Engineer: The target is a thermonuclease family protein from Rhizobiaceae: MAAEVLRIVDGDTLLVSARPWPQQTVEVFVRLRGIDAPEMKARCRQEREAATAARDRLVRLAGEGTSLLLTNVTGDKYFGRVVADVELPDGSNPAHDLIAAGLALPYDGGRKTSPRCGDAP

The starting antibody Fv, numbered sequentially along each chain, is: VH: QVQLVQSGAEVKKPGSSVKVSCKASGGSVSQFIIHWVRQAPGQGLEWMGEILSIFGIIDYNQRFKGRVTITADESTSTAYMELSSLRSEDTAVYYCARTVASEKKRAVDIWGQGTLVTVSS VL: DIVMTQTPLSLSVTPGQPASISCRSSQSLLDFLDIDSLHWYLQKPGQSPQLLIYEASNRASGVPDRFSGSGSGTDFTLKISRVEAEDVGVYYCMQAFSHQRTFGQGTKLEIK

Structure prediction before any mutation:
């Protein structure tokens, strides 16, 4: 499904306008499948800084007005958010870019296993 | 302006099924999350499930354990809820309602007129 | 399931006097946007429910400004500054935080 980016929320979530019909749009939050980005409101400064870096990277890849292709869209635990595979206009997957840049962890929907704030008292 | 118009009242025997329709006018069901909510006589509101048809995403209240089937037909702009294995405690008014898929307002804001389903021997 | 508890379950109010209804959730309703996913509805006698307040504090279109919502996290309040005869009915809170949507038990408002 074709969509346009309206806003980047954080390193793994964006707001898009999906266009199922020529005269109709559906605004939905999209969580990028396969990754877990650092939390913007984490307790420690290290995780908050990492969260900002992940978000800023996603803004550069897929900022407002970017055309996207959404595939394999499934429901999410939050109302108004879905999980999808996302393809950028150059055919790349921003989730893979964030993992390769060390800005997000691989995530399969299971229990999270690594706290990011574990090294600071 | 969007309106939701439901099918008429029904009288059913225990063990049978009922299928209630909900037609959207002034918009398309593909633009909405369609909810089903029931209200037994003198009782409160009980959410049964929802459909976001553009993505084929359907969520059910676990309490009904597979007795509920929610579908939509985009060509007729109509959502359906089917409740199987009816019991006398399923006697209720059944409402459809919508949420606009939009960041600005993610609340159920428009309700159908309700469909009374009476289950009696 | 997130349990929504309303108090009181019934309220009798002299016209022109204020009314207050509490809604408490078994867990925080702040979502990934830091928005409280808590909504208030009025069901007038013989009618379908209608949206009053969405996301804890925003009045829906056409709702008089005598209605207000407040609270965050787990504790929420609906207030009517001056009750009128047309305000009779049952008030429900609803959480939309999880896919398993749940309503409070309802608060019946009557004029005495």
């Amino acid at each position: 499904m074709a969509a346009e980016v309206l806003r980047i929320v954080d390193g793994d979530t964006l707001l898009v306008s999906a266009r199922p019909w020529p005269q109709q749009t559906v605004e939905v939050f999209v969580r990028l499948r396969g990754i877990d980005a650092p939390e913007m409101k984490a307790r420690c400064r290290q995780e908050r800084e990492a969260a900002t870096a992940a978000r800023d990277r996603l803004v550069r890849l897929a900022g407002e007005g970017t055309s996207l292709l959404l595939t394999n869209v499934t429901g999410d635990k939050y109302f108004g958010r879905v999980v999808a595979d996302v393809e950028l206009p150059d055919g790349s997957n921003p989730a893979h870019d964030l993992i390769a840049a060390g800005l997000a962890l691989p995530y399969d929907g299971g229990r999270k296993t690594s706290p990011r704030c574990g090294d600071a008292p | 302006q969007v309106q939701l118009v439901q099918s008429g009242a029904e009288v059913k025997k225990p063990g049978s099924s009922v299928k209630v329709s909900c037609k959207a006018s002034g918009g398309s069901v593909s633009q909405f999350i369609i909810h089903w909510v029931r209200q037994a006589p003198g009782q409160g509101l009980e959410w049964m499930g929802e459909i976001l048809s553009i993505f084929g995403i359907i969520d059910y209240n676990q309490r009904f354990k597979g007795r509920v089937t929610i579908t939509a037909d985009e060509s007729t702009s109509t959502a359906y809820m089917e409740l199987s294995s009816l019991r006398s405690e399923d006697t209720a008014v059944y409402y459809c309602a919508r949420t606009v898929a939009s960041e600005k307002k993610r609340a159920v804001d428009i309700w159908g007129q309700g469909t009374l389903v009476t289950v009696s021997s | 399931d997130i349990v929504m508890t309303q108090t009181p379950l019934s309220l009798s109010v002299t016209p022109g006097q204020p009314a207050s209804i509490s809604c408490r959730s078994s867990q925080s309703l702040l979502d990934f946007l830091d928005i409280d996913s808590l909504h208030w509805y009025l069901q007038k006698p013989g009618q379908s429910p209608q949206l009053l307040i969405y996301e804890a504090s925003n009045r829906a279109s056409g709702v008089p400004d005598r209605f207000s919502g407040s609270g965050s996290g787990t504790d929420f309040t609906l207030k009517i500054s001056r009750v009128e005869a047309e305000d009779v009915g049952v008030y429900y809170c609803m959480q939309a935080f999880s896919h398993q949507r749940t309503f409070g038990q309802g608060t019946k408002l009557e004029i005495k």

Analyst: All structures and binding outcomes here are computed predictions, not assay measurements.

Engineer: Does the heavy Ile57Ala variant bind less well than the starting design?

Analyst: Yes, less well in the predictions, so the start remains the incumbent. Heavy Ile57, in CDR-H2, rests against target Thr74 and Gly75. The alanine variant has no reliable modelled pose, but the shorter side chain probably gives up that packing.

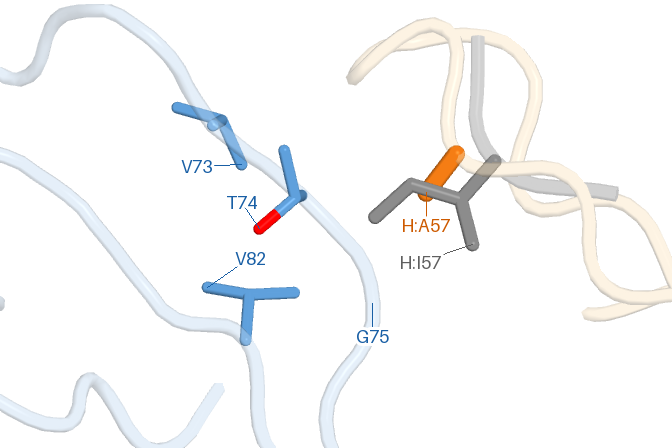
Heavy Ile57Ala, with the old side chain gray, the new one orange, and target Val73, Thr74, Gly75 and Val82 blue. The close-ups each come from a single predicted structure, whose polar contacts are dashed; the discussion ignores those that don't recur across predictions.

Engineer: Does heavy Ala101Arg leave affinity intact?

Analyst: No, predicted affinity drops. Heavy Ala101, in CDR-H3, shares a backbone-to-backbone hydrogen bond with target Glu27. The complex with arginine is uncertain, so it is only an inference that a long, charged side chain fits poorly beside this strand.

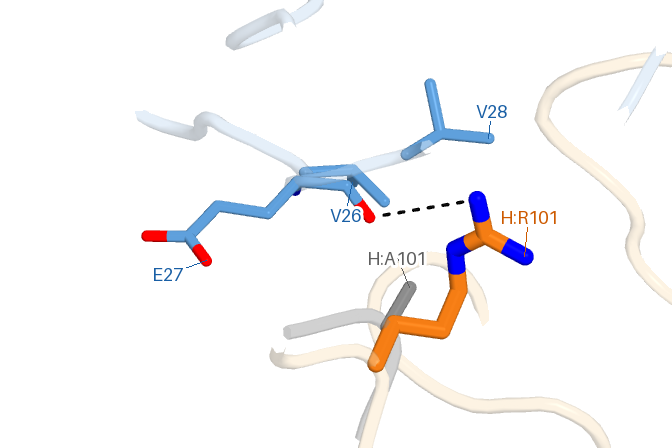
Heavy Ala101Arg beside target Val26, Glu27 and Val28.

Engineer: Tell me whether light Arg101Ile loses or gains affinity.

Analyst: It gains a great deal of predicted affinity and becomes the incumbent. Both residues at this CDR-L3 position touch target Phe79, but the surroundings change. Light Ala96 now meets Phe79, light Phe97 forms a backbone-to-backbone hydrogen bond with it, and heavy Arg106 stops packing against it. A compact, nonpolar side chain may let the loop settle closer around the aromatic ring.

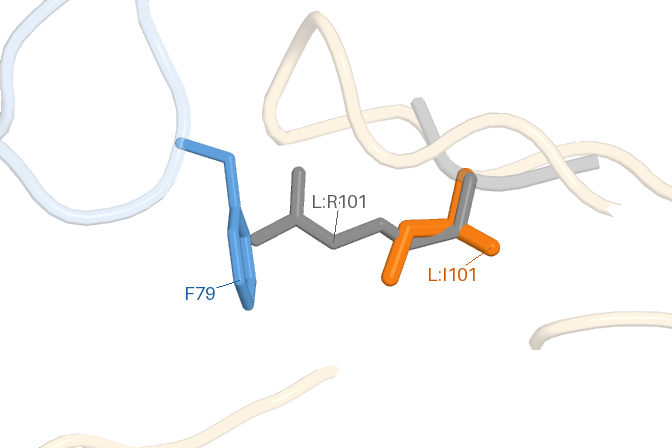
Light Arg101Ile beside target Phe79.

Engineer: Is binding enhanced by light Ala96Trp?

Analyst: No, modelled binding is diminished, so alanine stays. Tryptophan keeps this CDR-L3 contact with target Phe79, and heavy Arg106 returns to the ring, but light Phe97 loses its backbone hydrogen bond to Phe79. The large indole may push the backbones apart.

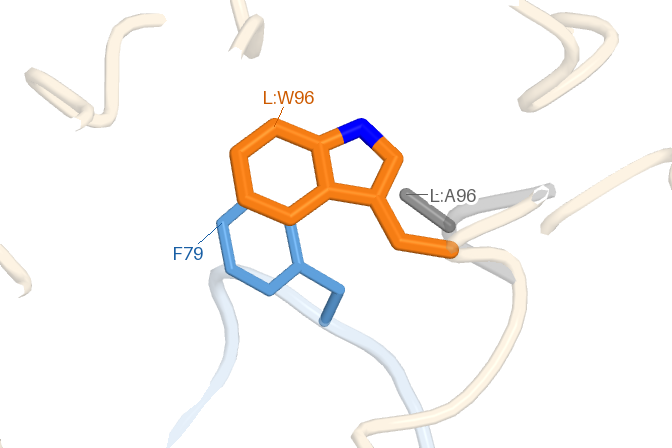
Light Ala96Trp next to target Phe79.

Engineer: What consequence does light Phe32Ala have for binding?

Analyst: Predicted binding becomes far weaker. Light Phe32, in CDR-L1, nestles among target Thr13, Phe29, Tyr78 and Arg81. No dependable pose emerges with alanine, whose methyl group presumably cannot bridge those residues as the ring does.

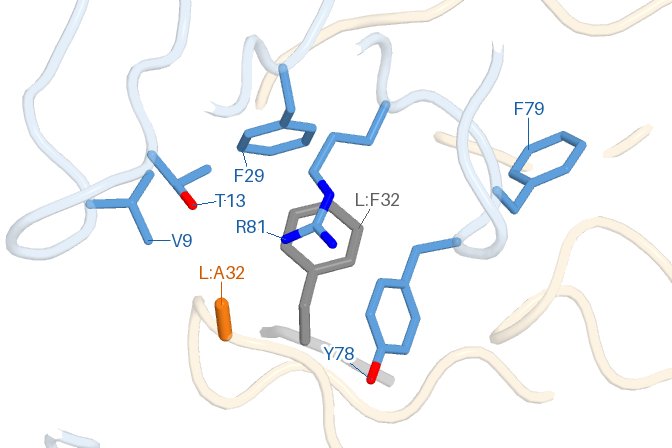
Light Phe32Ala among target Thr13, Phe29, Tyr78 and Arg81.

Engineer: Does light His99Glu bind less well than the incumbent?

Analyst: No, it is expected to bind about as well, and histidine stays. In CDR-L3, histidine hydrogen-bonds to the backbone of target Asp76 and Tyr78 and touches Phe79. Glutamate keeps only the Asp76 bond and packs against that residue, while heavy Glu50 picks up contact with Phe79. These exchanges may cancel out.

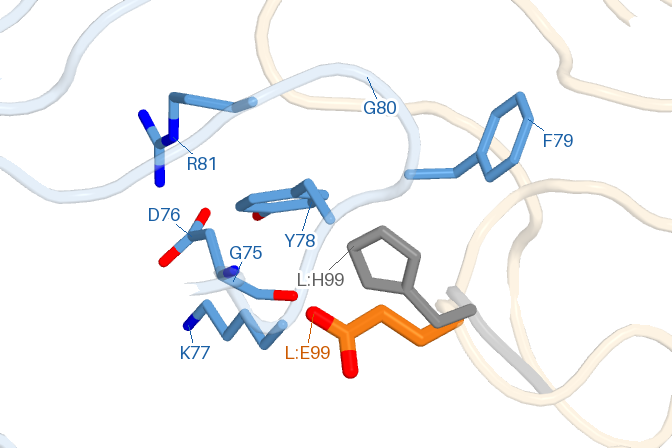
Light His99Glu along the target segment from Gly75 to Arg81.

Engineer: Does heavy Ile54Leu leave affinity intact?

Analyst: Yes, computed affinity is about the same, so the incumbent stands. Heavy Ile54, in CDR-H2, touches target Met1, Pro20 and Val26. Leucine loses Pro20, while heavy Ala101 gains a backbone hydrogen bond with target Glu27. Either hydrophobic isomer seems adequate.

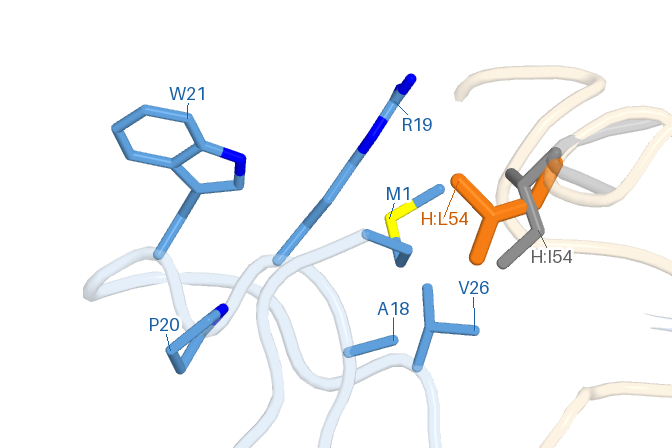
Heavy Ile54Leu near target Met1, Pro20 and Val26.

Engineer: Does heavy Ile33Arg lose or gain affinity?

Analyst: Neither, by prediction, and isoleucine stays. Both residues at this CDR-H1 position lie against target Phe79. The hydrocarbon stem of arginine may stand in for isoleucine.

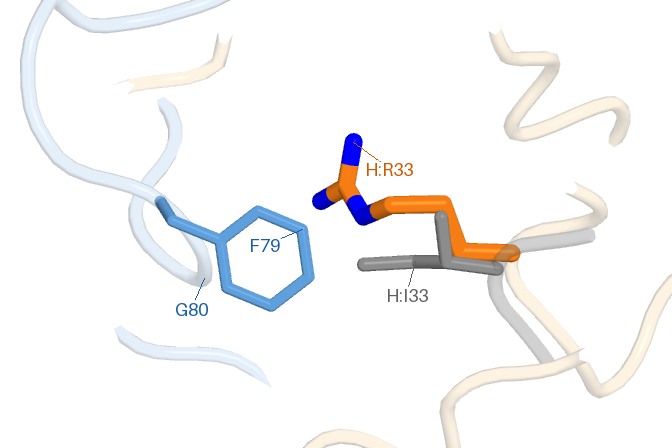
Heavy Ile33Arg beside target Phe79 and Gly80.

Engineer: Is binding enhanced by heavy Phe55Tyr?

Analyst: No, predicted binding is greatly diminished. Heavy Phe55, in CDR-H2, sits among target Met1, Val28, Leu70 and Val73, all nonpolar. The tyrosine variant cannot be placed with confidence. Its added hydroxyl may be crowded, or buried without a hydrogen-bond partner to replace water.

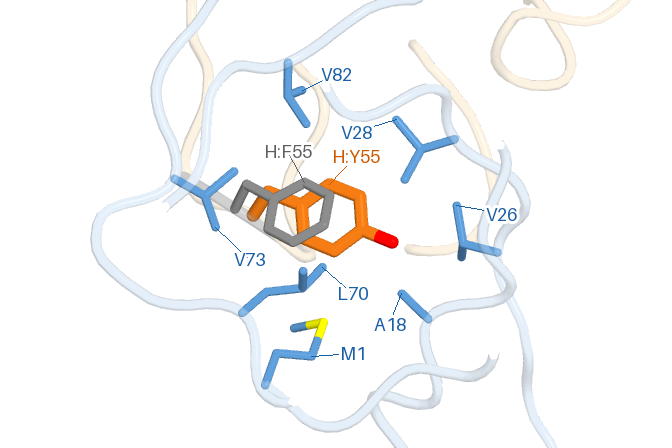
Heavy Phe55Tyr, laid onto the earlier design's pose, among target Met1, Val28, Leu70 and Val73.

Engineer: What does heavy Ser30Gly do to binding?

Analyst: Modelled binding is essentially unchanged, so serine stays. Heavy Ser30, in CDR-H1, contacts target Trp21. Glycine only grazes target Gln24 and Val26, and heavy Ile54 loses touch with target Met1. Those lost contacts apparently contribute little.

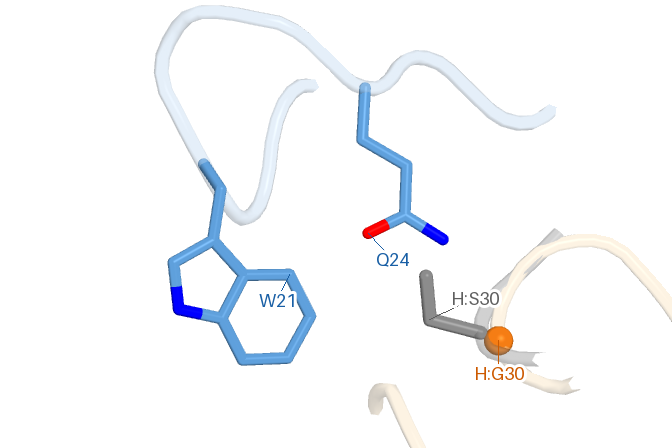
Heavy Ser30Gly near target Trp21 and Gln24.

Engineer: Does heavy Ala101Leu bind less well than the incumbent?

Analyst: No, it is predicted to bind better, and it is carried forward alongside light Arg101Ile. In the incumbent, this CDR-H3 alanine only brushes target Glu27, whereas leucine reaches target Val26. Light His99 loses its hydrogen bond to the backbone of target Asp76, but the new hydrophobic contact seems to outweigh that. Since arginine fares worse here, extra size appears useful when it is nonpolar.

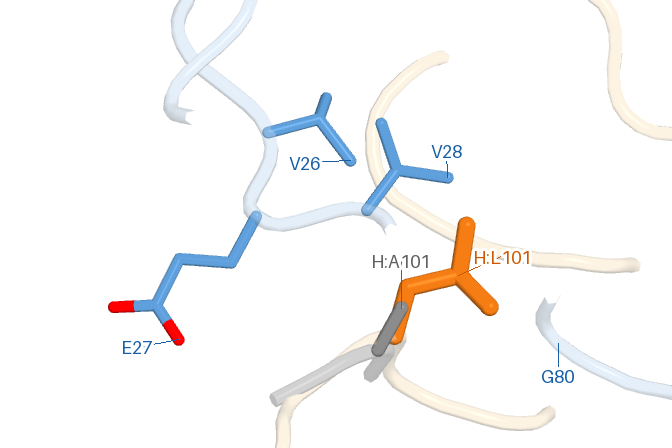
Heavy Ala101Leu beside target Val26, Glu27, Val28 and Gly80.

Engineer: Does light Ala96Leu leave affinity intact?

Analyst: Yes, predicted affinity holds about level, and alanine stays. Leucine likewise touches target Phe79. Heavy Ile57 gains contact with target Val73 and light His99 regains its bond to target Asp76, but heavy Glu103 nears the like-charged target Glu27, perhaps offsetting those gains. This position seems to have room for leucine, though not for tryptophan.

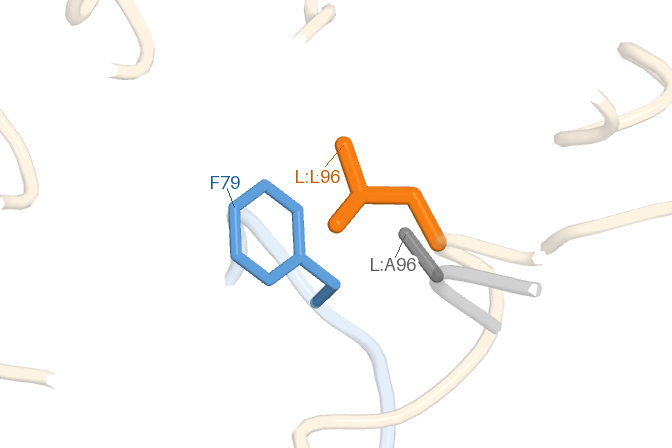
Light Ala96Leu next to target Phe79.

Engineer: Tell me whether light Leu33Val loses or gains affinity.

Analyst: Neither is predicted, so leucine stays. Both side chains at this CDR-L1 position lean on target Phe29, suggesting that the smaller hydrophobic residue suffices.

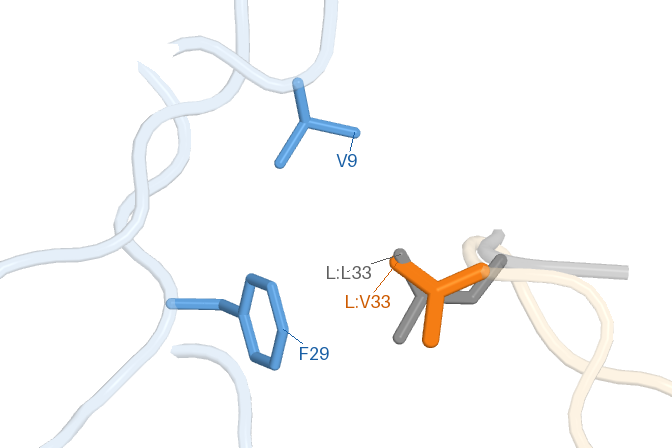
Light Leu33Val near target Val9 and Phe29.

Engineer: Is binding enhanced by light Asp34Glu?

Analyst: No, computed binding is essentially unaltered, and aspartate stays. Light Asp34, in CDR-L1, packs against target Lys41 and forms a salt bridge with it. Glutamate keeps the contact without the bridge, which suggests the bridge adds little, as is common where water competes for the charges.

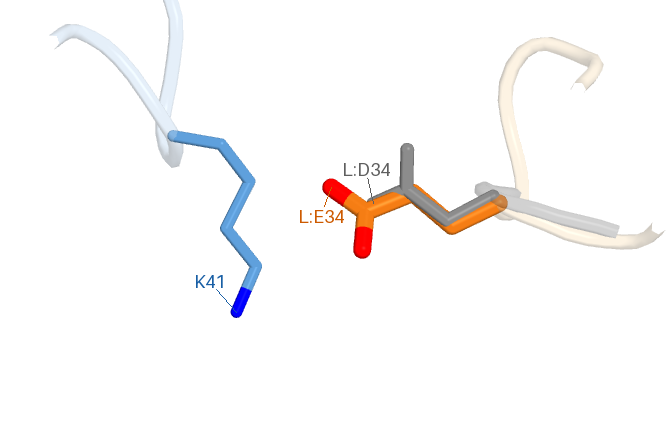
Light Asp34Glu beside target Lys41.

Engineer: What consequence does heavy Ile54Val have?

Analyst: Essentially none for predicted binding, so the incumbent stands. Isoleucine touches target Pro20 and Val26, and the shorter valine keeps only Pro20. Together with the leucine variant, this suggests that exact aliphatic shape matters little here.

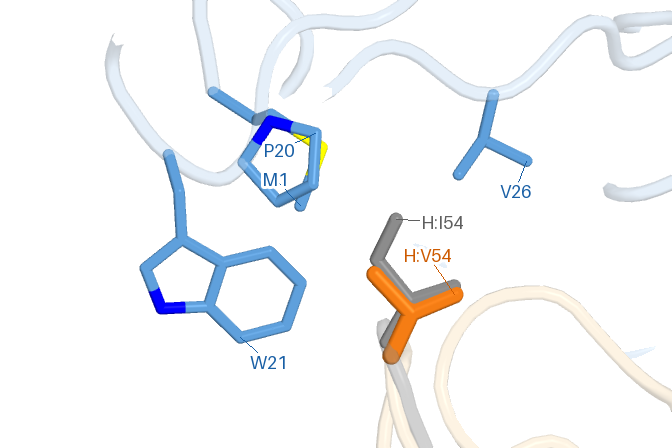
Heavy Ile54Val near target Met1, Pro20, Trp21 and Val26.

Engineer: Does heavy Thr99Lys bind less well than the incumbent?

Analyst: Yes, far less well in the predictions. Both residues at this CDR-H3 position contact target Phe79, and light His99 even recovers its bond to target Asp76, so the contacts do not explain the drop. One possibility is the cost of burying a charge beside the ring.

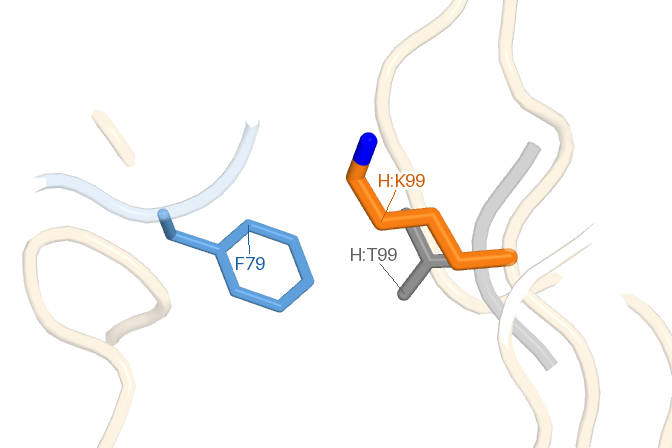
Heavy Thr99Lys next to target Phe79.

Engineer: Does heavy Leu52Phe leave affinity where it is?

Analyst: No, predicted affinity actually increases, and the mutation is kept. Heavy Leu52, in CDR-H2, has no consistent contact with the target, while phenylalanine reaches target Val26 and Val28. Heavy Glu50 also meets target Phe79, heavy Leu101 meets target Gly80, and light His99 again bonds to the backbone of target Asp76. The ring plausibly fills a gap over the nonpolar face of the strand.

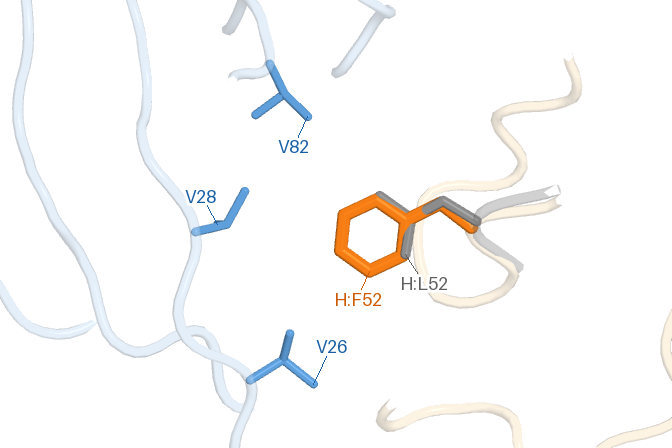
Heavy Leu52Phe beside target Val26, Val28 and Val82.

Engineer: Which design ranks best overall?

Analyst: The one carrying heavy Leu52Phe/Ala101Leu and light Arg101Ile. It is predicted to bind far better than the start, with a confidently modelled interface: VH: QVQLVQSGAEVKKPGSSVKVSCKASGGSVSQFIIHWVRQAPGQGLEWMGEIFSIFGIIDYNQRFKGRVTITADESTSTAYMELSSLRSEDTAVYYCARTVLSEKKRAVDIWGQGTLVTVSS VL: DIVMTQTPLSLSVTPGQPASISCRSSQSLLDFLDIDSLHWYLQKPGQSPQLLIYEASNRASGVPDRFSGSGSGTDFTLKISRVEAEDVGVYYCMQAFSHQITFGQGTKLEIK

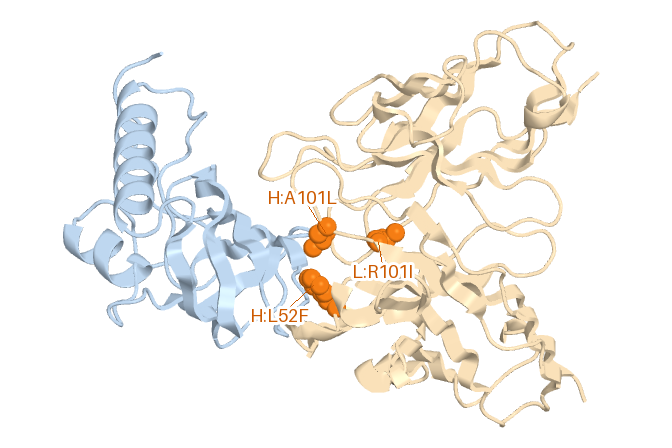
The whole final complex, with the target pale blue, the binder pale orange, and the side chains that differ from the start as orange spheres.

Engineer: What does this target want from a binder?

Analyst: The predictions favor nonpolar packing in two regions. Around target Tyr78 and Phe79, they favor an aromatic ring at light 32, isoleucine over arginine at light 101, and a CDR-L3 backbone close enough to hydrogen-bond with Phe79. Across target Val26, Val28 and the loop from Val73 to Gly75, they favor phenylalanine at heavy 52 and 55, leucine at heavy 101 and isoleucine at heavy 57.

They tolerate the substitutions tried at heavy 30, 33 and 54 and light 33, 34 and 99, without clear gain. They disfavor trimming light Phe32 or heavy Ile57 to alanine, adding a hydroxyl to heavy Phe55, and placing tryptophan at light 96, lysine at heavy 99 or arginine at heavy 101.